Biochemist: The target is the hydrocephalus-inducing protein homolog from Melopsittacus undulatus.

Target sequence: MKVDVVDPPGKVVKLGNVCIGQTVKKMVTVANKSAAPLTFKLRVTSTVPELQEAGVLCLKPSKDLKLKGRGDTCKVEVTFSPKRRMQPFSGEVLLECRGLVRSLCVVRGSCQGSLVSLDQDQLSFGAVVQQSSTCRRVVMRNAGDTRVRFMWDVESFKPDFSISPTKGYISPGMDVPLAVTFRPSKLSQAVQYKGLRCFIQGSEALRLTLAGSCVEAPGPKEGRN

Starting binder: PSEEELREIMREWLEYLKENAKSEEERRDAEFLEQVVRKLEPFLSPEELMEKAERLWREWQSD

Predicted starting complex, target first:
């Protein structure tokens, strides 16, 4: 009995991160490579309790599938409609034929509410006169569906940089403009702070790299003959 | 208290916050505090870390 998934070719269905109240659909192509026609059933299974709720993870069609053999194919739609948050999961599409059960492919997805990003992850401030300052803007956006806390690791910005606001909430669809200030005190051709962190509730930290230089003020004696 | 005792006190306190959260939002805040503490631990003394953690929690409870 030779029934296999032929698309996706890696036998992994990637559903992605799906928000509560949204639905994603992905197609799987199944082939009967044996010589004889087969009638079979498909089901999707996972140990994750939230996926076991009705309507959350479904196959269509799943019962009384018939393929003639010799490479005949059918397409099956995997539907993911989460009702609750869930971490990245792995499930299986199982073939049931003639009392035998076998895994055909893996299904992966998640429903995480936080999806926060910066519009830029690197800022250059150029040359700034010693004991002076300049300010640049970066925008933080929450493309997820949950209001989350953020908090910048402000000690790592010191002494040359600061950021405002340093902490707060970011609601779904909200843009938070951030003001980054460069105030260098020591002459340097290269001031660079890499990987400054913003902690985000329920996800990995964001990282920001800042760069600039600190130059001497113009001297009072310029223009002497 | 010794630095090891302060770390144990803080760990027990963080577990208490998670176990005794009054809402899902508060439980998520307690988990976030633990995430922040873990990431900052190599950079702060236990005294500084405890002070910062307590201040953050207090601020979040007044939101």
């Amino acid at each position: 009995m030779k029934v296999d998934v032929v698309d996706p070719p890696g036998k992994v269905v990637k559903l992605g991160n799906v928000c509560i109240g949204q639905t994603v659909k992905k197609m799987v192509t199944v082939a009967n490579k044996s010589a004889a026609p087969l009638t079979f059933k498909l089901r999707v299974t996972s140990t994750v309790p939230e996926l076991q709720e009705a309507g959350v993870l479904c196959l269509k069609p799943s019962k009384d599938l018939k393929l003639k053999g010799r490479g005949d194919t059918c397409k099956v739609e995997v539907t993911f409609s989460p009702k609750r948050r869930m971490q990245p999961f792995s499930g299986e599409v199982l073939l049931e034929c003639r009392g035998l059960v076998r895994s055909l492919c893996v299904v992966r997805g998640s429903c995480q509410g936080s999806l926060v990003s910066l519009d830029q992850d690197q800022l250059s401030f150029g040359a700034v006169v010693q004991q002076s300052s300049t300010c640049r803007r970066v925008v933080m956006r929450n493309a997820g569906d949950t209001r989350v806390r953020f908090m910048w690791d402000v000690e790592s910005f010191k002494p040359d940089f600061s950021i405002s606001p340093t902490k707060g909430y970011i609601s779904p669809g909200m843009d938070v403009p951030l003001a980054v200030t460069f105030r260098p005190s020591k002459l340097s051709q290269a001031v660079q702070y890499k990987g400054l962190r913003c902690f985000i509730q329920g996800s990995e930290a964001l990282r920001l790299t800042l760069a600039g230089s600190c130059v001497e003020a113009p001297g009072p004696k310029e223009g002497r003959n | 208290p010794s630095e090891e005792e302060l770390r144990e006190i803080m760990r027990e306190w963080l577990e208490y916050l998670k176990e005794n959260a009054k809402s899902e939002e508060e439980r998520r805040d307690a988990e976030f505090l633990e995430q922040v503490v873990r990431k900052l631990e190599p950079f702060l003394s236990p005294e500084e870390l405890m002070e910062k953690a307590e201040r953050l929690w207090r601020e979040w409870q007044s939101d």

Every structure and binding outcome here is computed, not measured.

The first trial changes binder L to K at position 40. What happens?

Structural biologist: It is predicted to weaken binding. The leucine, on helix 2, rests against target F199, and with lysine the model finds no reliable binding arrangement. A charge probably suits that aromatic surface poorly.

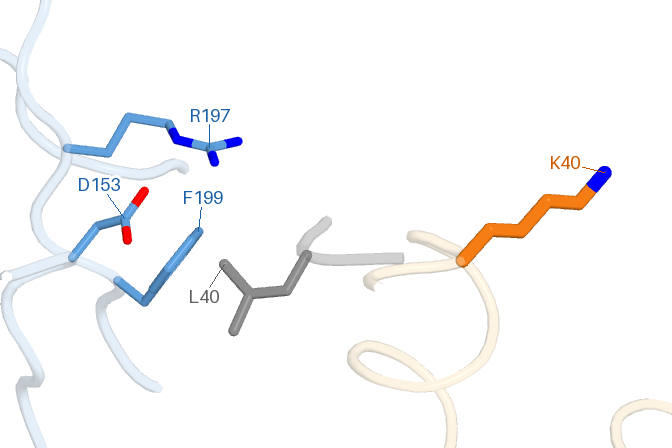
L to K at position 40, overlaid on the earlier pose near target F199, with the old side chain gray, the new orange and target residues blue. Here and below, any dashes link polar atoms that lie close in one sampled model; the discussion ignores those that don't recur across predictions.

Biochemist: What about R to Q at position 28?

Structural biologist: This variant is more likely to bind, by the model, and becomes the baseline. Either side chain only grazes the target from helix 2, but removing a positive charge near target R147 may ease repulsion. The binder shifts: its F32 gains contact with target F150 and M151, and its E25 a backbone hydrogen bond with target R149, though some other contacts are lost.

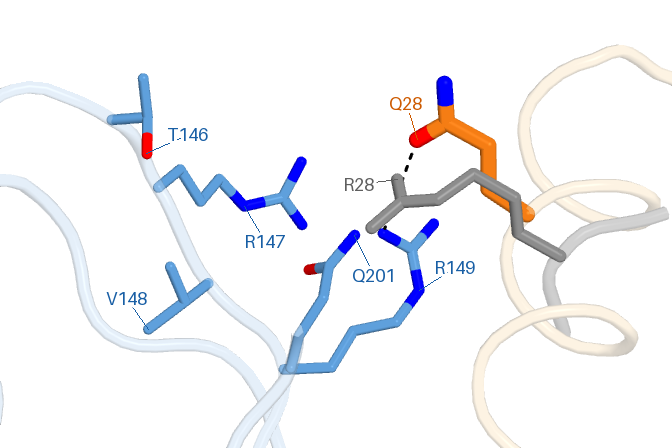
R to Q at position 28, near target R147, R149 and Q201.

Biochemist: And K to L at position 39?

Structural biologist: Predicted binding weakens. The lysine lies against target F199 and hydrogen-bonds to the backbone of target S203. Leucine cannot make that bond, but the variant has no dependable placement, so the cause is uncertain.

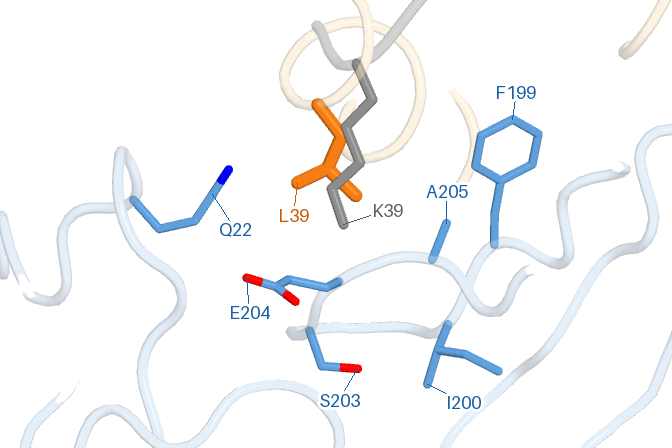
K to L at position 39, near target F199 and S203.

Biochemist: Suppose we pair F to K at position 32 with R to N at position 55?

Structural biologist: The design is far less likely to bind, by the model, and cannot be placed reliably. Binder F32 nestles among target R149, F150, M151, F199, I200 and Q201, whereas binder R55 only brushes target E155. I suspect the charge in that largely nonpolar patch, but the changes aren't separated.

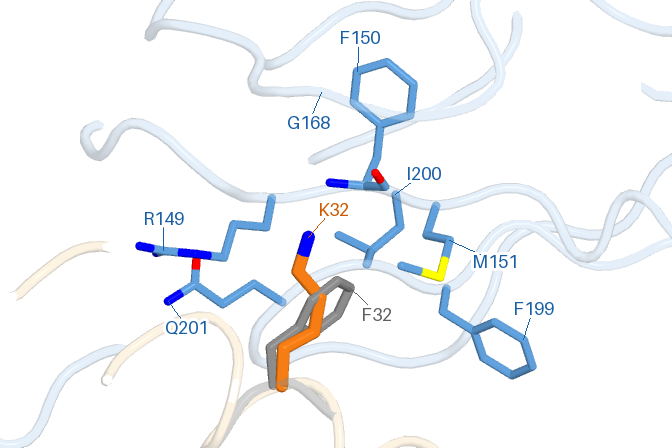
F to K at position 32, overlaid on the earlier pose near target M151 and F199.

Biochemist: What does E to Q at position 25 do?

Structural biologist: It is predicted to weaken binding greatly, leaving no convincing complex. The glutamate, on helix 2, makes a backbone hydrogen bond with target R149 and a hydrogen bond to target Y169. Glutamine is similar in size but neutral, suggesting that negative charge matters near the target's arginines.

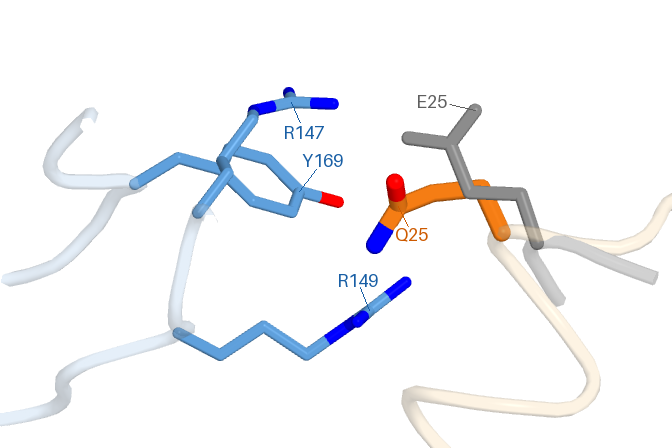
E to Q at position 25, overlaid on the earlier pose near target R147, R149 and Y169.

Biochemist: How about K to R at position 39 with K to E at position 52?

Structural biologist: Binding becomes much less likely, by the model, with no clear placement. Binder K52, on helix 3, forms a salt bridge with target D153, which glutamate would probably repel. Arginine keeps the charge at position 39 but might fit differently against target F199. Either could contribute.

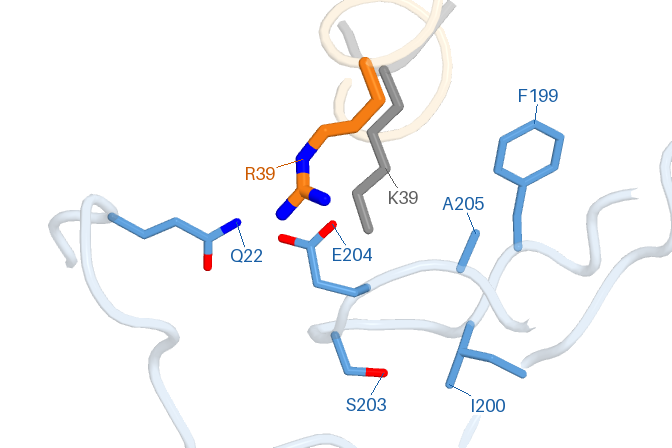
K to R at position 39, overlaid on the earlier pose near target F199 and S203.

Biochemist: And E to D at position 25 with F to Y at position 32?

Structural biologist: Together they are predicted to weaken binding sharply, and the arrangement becomes uncertain. The shorter aspartate may not reach target Y169, while tyrosine adds a hydroxyl where phenylalanine fits against target M151 and F199. Neither change is isolated.

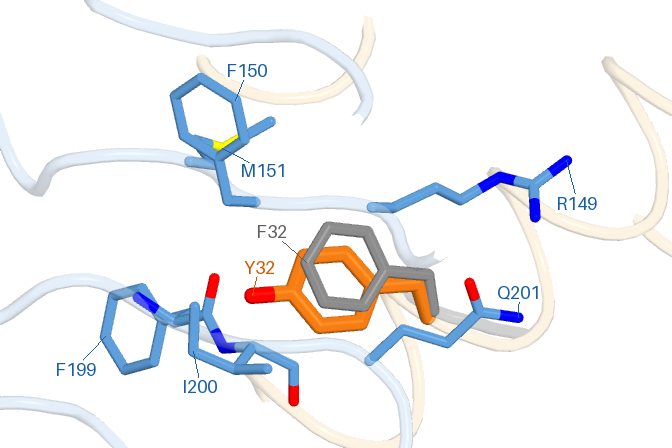
F to Y at position 32, overlaid on the earlier pose near target F150, M151 and F199.

Biochemist: What comes of E to W at position 59?

Structural biologist: It is predicted to strengthen binding greatly and joins the baseline. This helix 3 position keeps its backbone hydrogen bond with target K167, and the tryptophan now lies against target M151, T166 and K167. Its broad ring plausibly buries surface that glutamate left exposed. Binder R55 also gains a salt bridge to target E155.

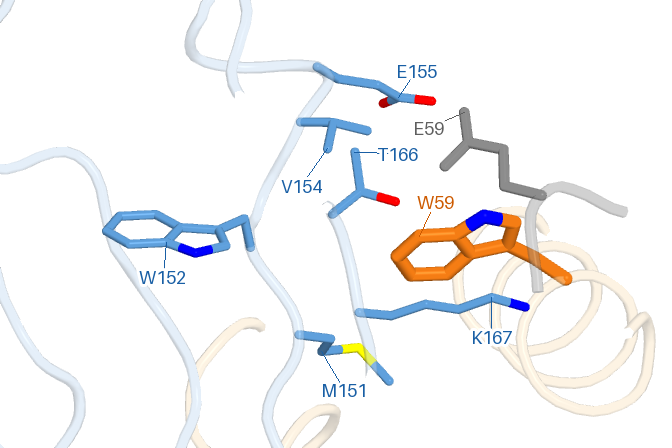
E to W at position 59, near target M151, T166 and K167.

Biochemist: And K to V at position 39 with F to Y at position 43?

Structural biologist: The pair makes binding more likely, by the model, and both enter the baseline. Valine still touches target F199 but gives up lysine's salt bridge to target E204. Further along helix 2, tyrosine settles against target R197, which phenylalanine hardly reached. That contact may help, particularly since leucine alone at position 39 fared poorly, but the credit can't be divided.

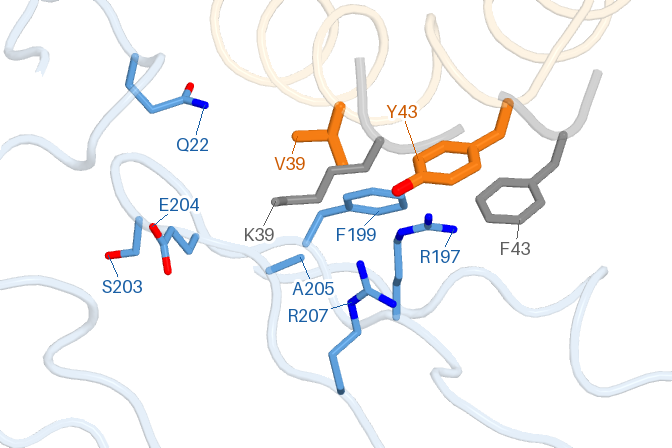
K to V at position 39 and F to Y at position 43, near target R197, F199 and E204.

Biochemist: What about Q to T at position 35?

Structural biologist: That is predicted to weaken binding. The glutamine, on helix 2, touches target Q22 and Q201 and hydrogen-bonds to the target backbone at I200, G202 and S203. Threonine only skims that stretch, probably because it is too short.

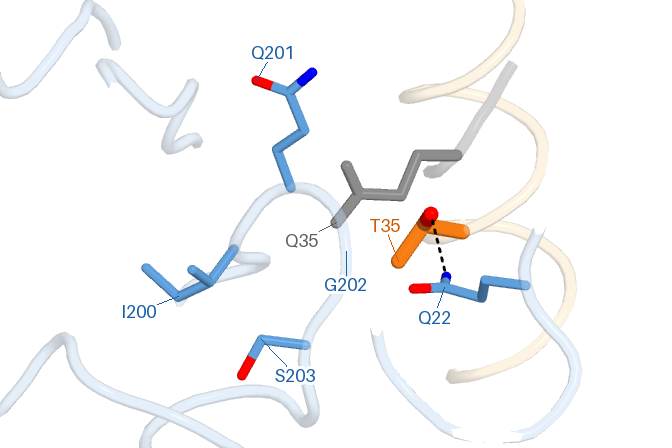
Q to T at position 35, near target I200, G202 and S203.

Biochemist: And Q to T at position 35 together with S to Y at position 62?

Structural biologist: The model makes this design far less likely to bind than the baseline. Threonine again loses glutamine's hydrogen bonds. Loop position 62 keeps its backbone bond with target K167, but binder W60 loses its own, while binder E25 gains a hydrogen bond to target Y169. The tyrosine seems to add a cost, at least alongside threonine.

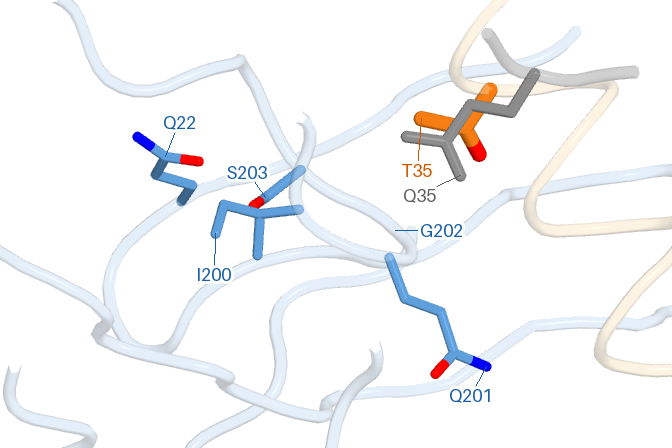
Q to T at position 35, with target Q22 and I200 through S203.

Biochemist: How do D to T at position 29 and F to D at position 32 fare?

Structural biologist: Predicted binding is much weaker, and no trustworthy complex emerges. Threonine cannot keep binder D29's salt bridge to target R149, and aspartate puts a charge where the ring met target M151 and F199. Both losses could matter.

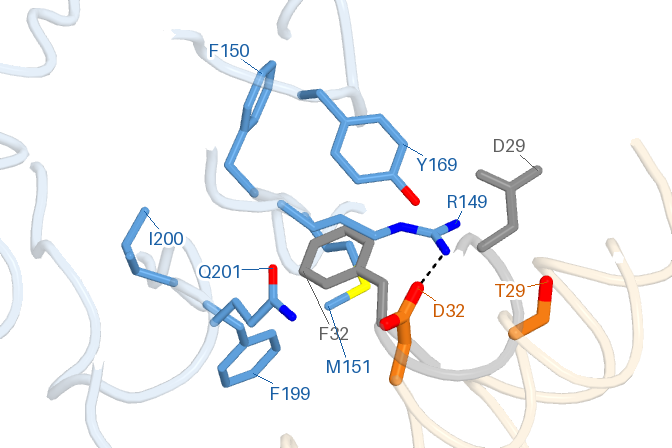
D to T at position 29 and F to D at position 32, near target R149, M151 and F199.

Biochemist: What happens with Q to F at position 35?

Structural biologist: Binding is less likely, by the model. The ring leans on target G202 and S203 but cannot hydrogen-bond to their backbone. Taken with threonine, this suggests the position needs both reach and a polar tip.

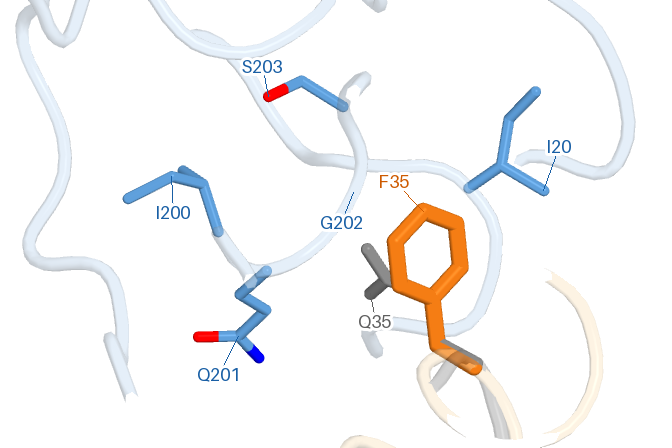
Q to F at position 35, with the old binder overlaid on the new pose near target G202 and S203.

Biochemist: And F to I at position 32?

Structural biologist: The change is predicted to weaken binding greatly. Isoleucine still touches target R149, M151, F199 and Q201 but misses F150 and I200. Binder E25 and Q28 also lose polar bonds to the target's arginines, despite some new contacts nearby. Hydrophobicity alone apparently cannot replace the ring's size and shape.

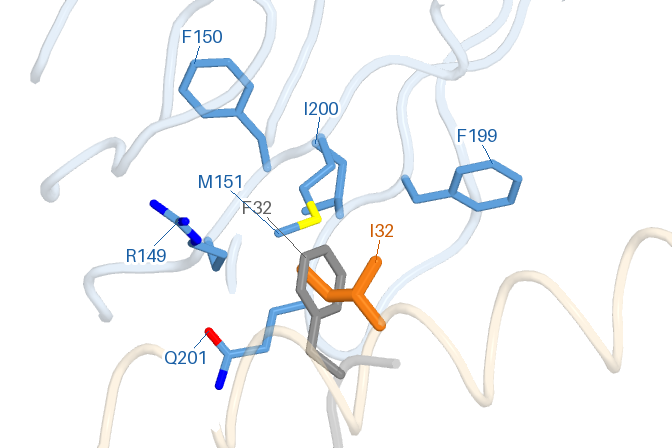
F to I at position 32, near target F150, M151, F199 and I200.

Biochemist: What about K to E at position 52 with W to M at position 59?

Structural biologist: This variant is far less likely to bind, by the model. Position 52 loses salt bridges to target D153 and E155; glutamate pairs with target R197 but sits near the like-charged D153. Methionine touches target D153, V154 and E155, giving up tryptophan's contacts with M151, T166 and K167. The binder shifts, and its E25 loses its salt bridges. Either change may be responsible.

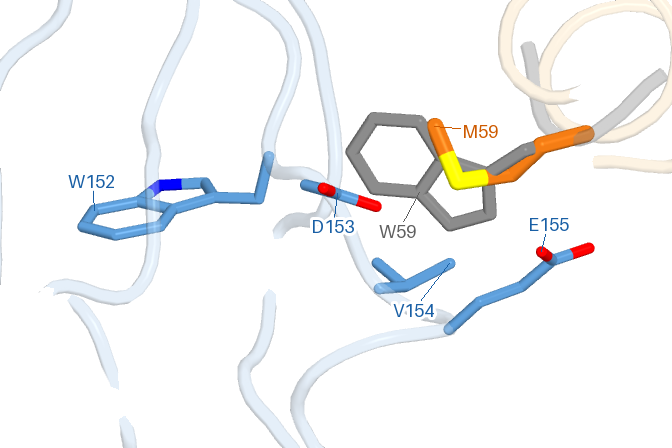
W to M at position 59, with the old binder overlaid on the new pose near target D153, V154 and E155.

Biochemist: Which design is best overall?

Structural biologist: The baseline carrying R to Q at position 28, K to V at position 39, F to Y at position 43 and E to W at position 59. Its interface is confidently predicted, and by the model it is far more likely to bind than the start.

Its sequence: PSEEELREIMREWLEYLKENAKSEEERQDAEFLEQVVRVLEPYLSPEELMEKAERLWRWWQSD

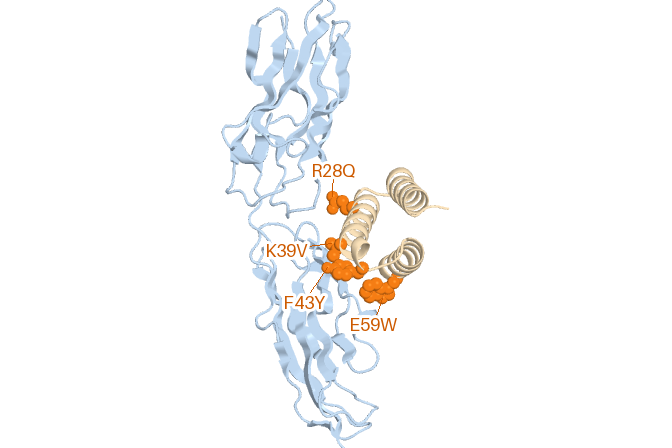
The final complex, with the target pale blue, the binder pale orange and side chains that differ from the start as orange spheres.

Biochemist: So what does this target want from a binder?

Structural biologist: The predictions favor a nonpolar center over target M151 and F199, with phenylalanine at binder position 32, leucine at 40 and tryptophan at 59. Around it, they favor acidic residues at 25 and 29 facing target R149, neutral glutamine at 28, and glutamine at 35 to reach the target backbone. Lysine at 52 complements target D153 and E155, though its support, like that for binder D29, V39 and Y43, comes from paired changes.

They disfavor charge in the nonpolar center, replacing the ring at 32, neutralizing 25, and short or nonpolar side chains at 35. Like charges facing the target's charged patches also look best avoided.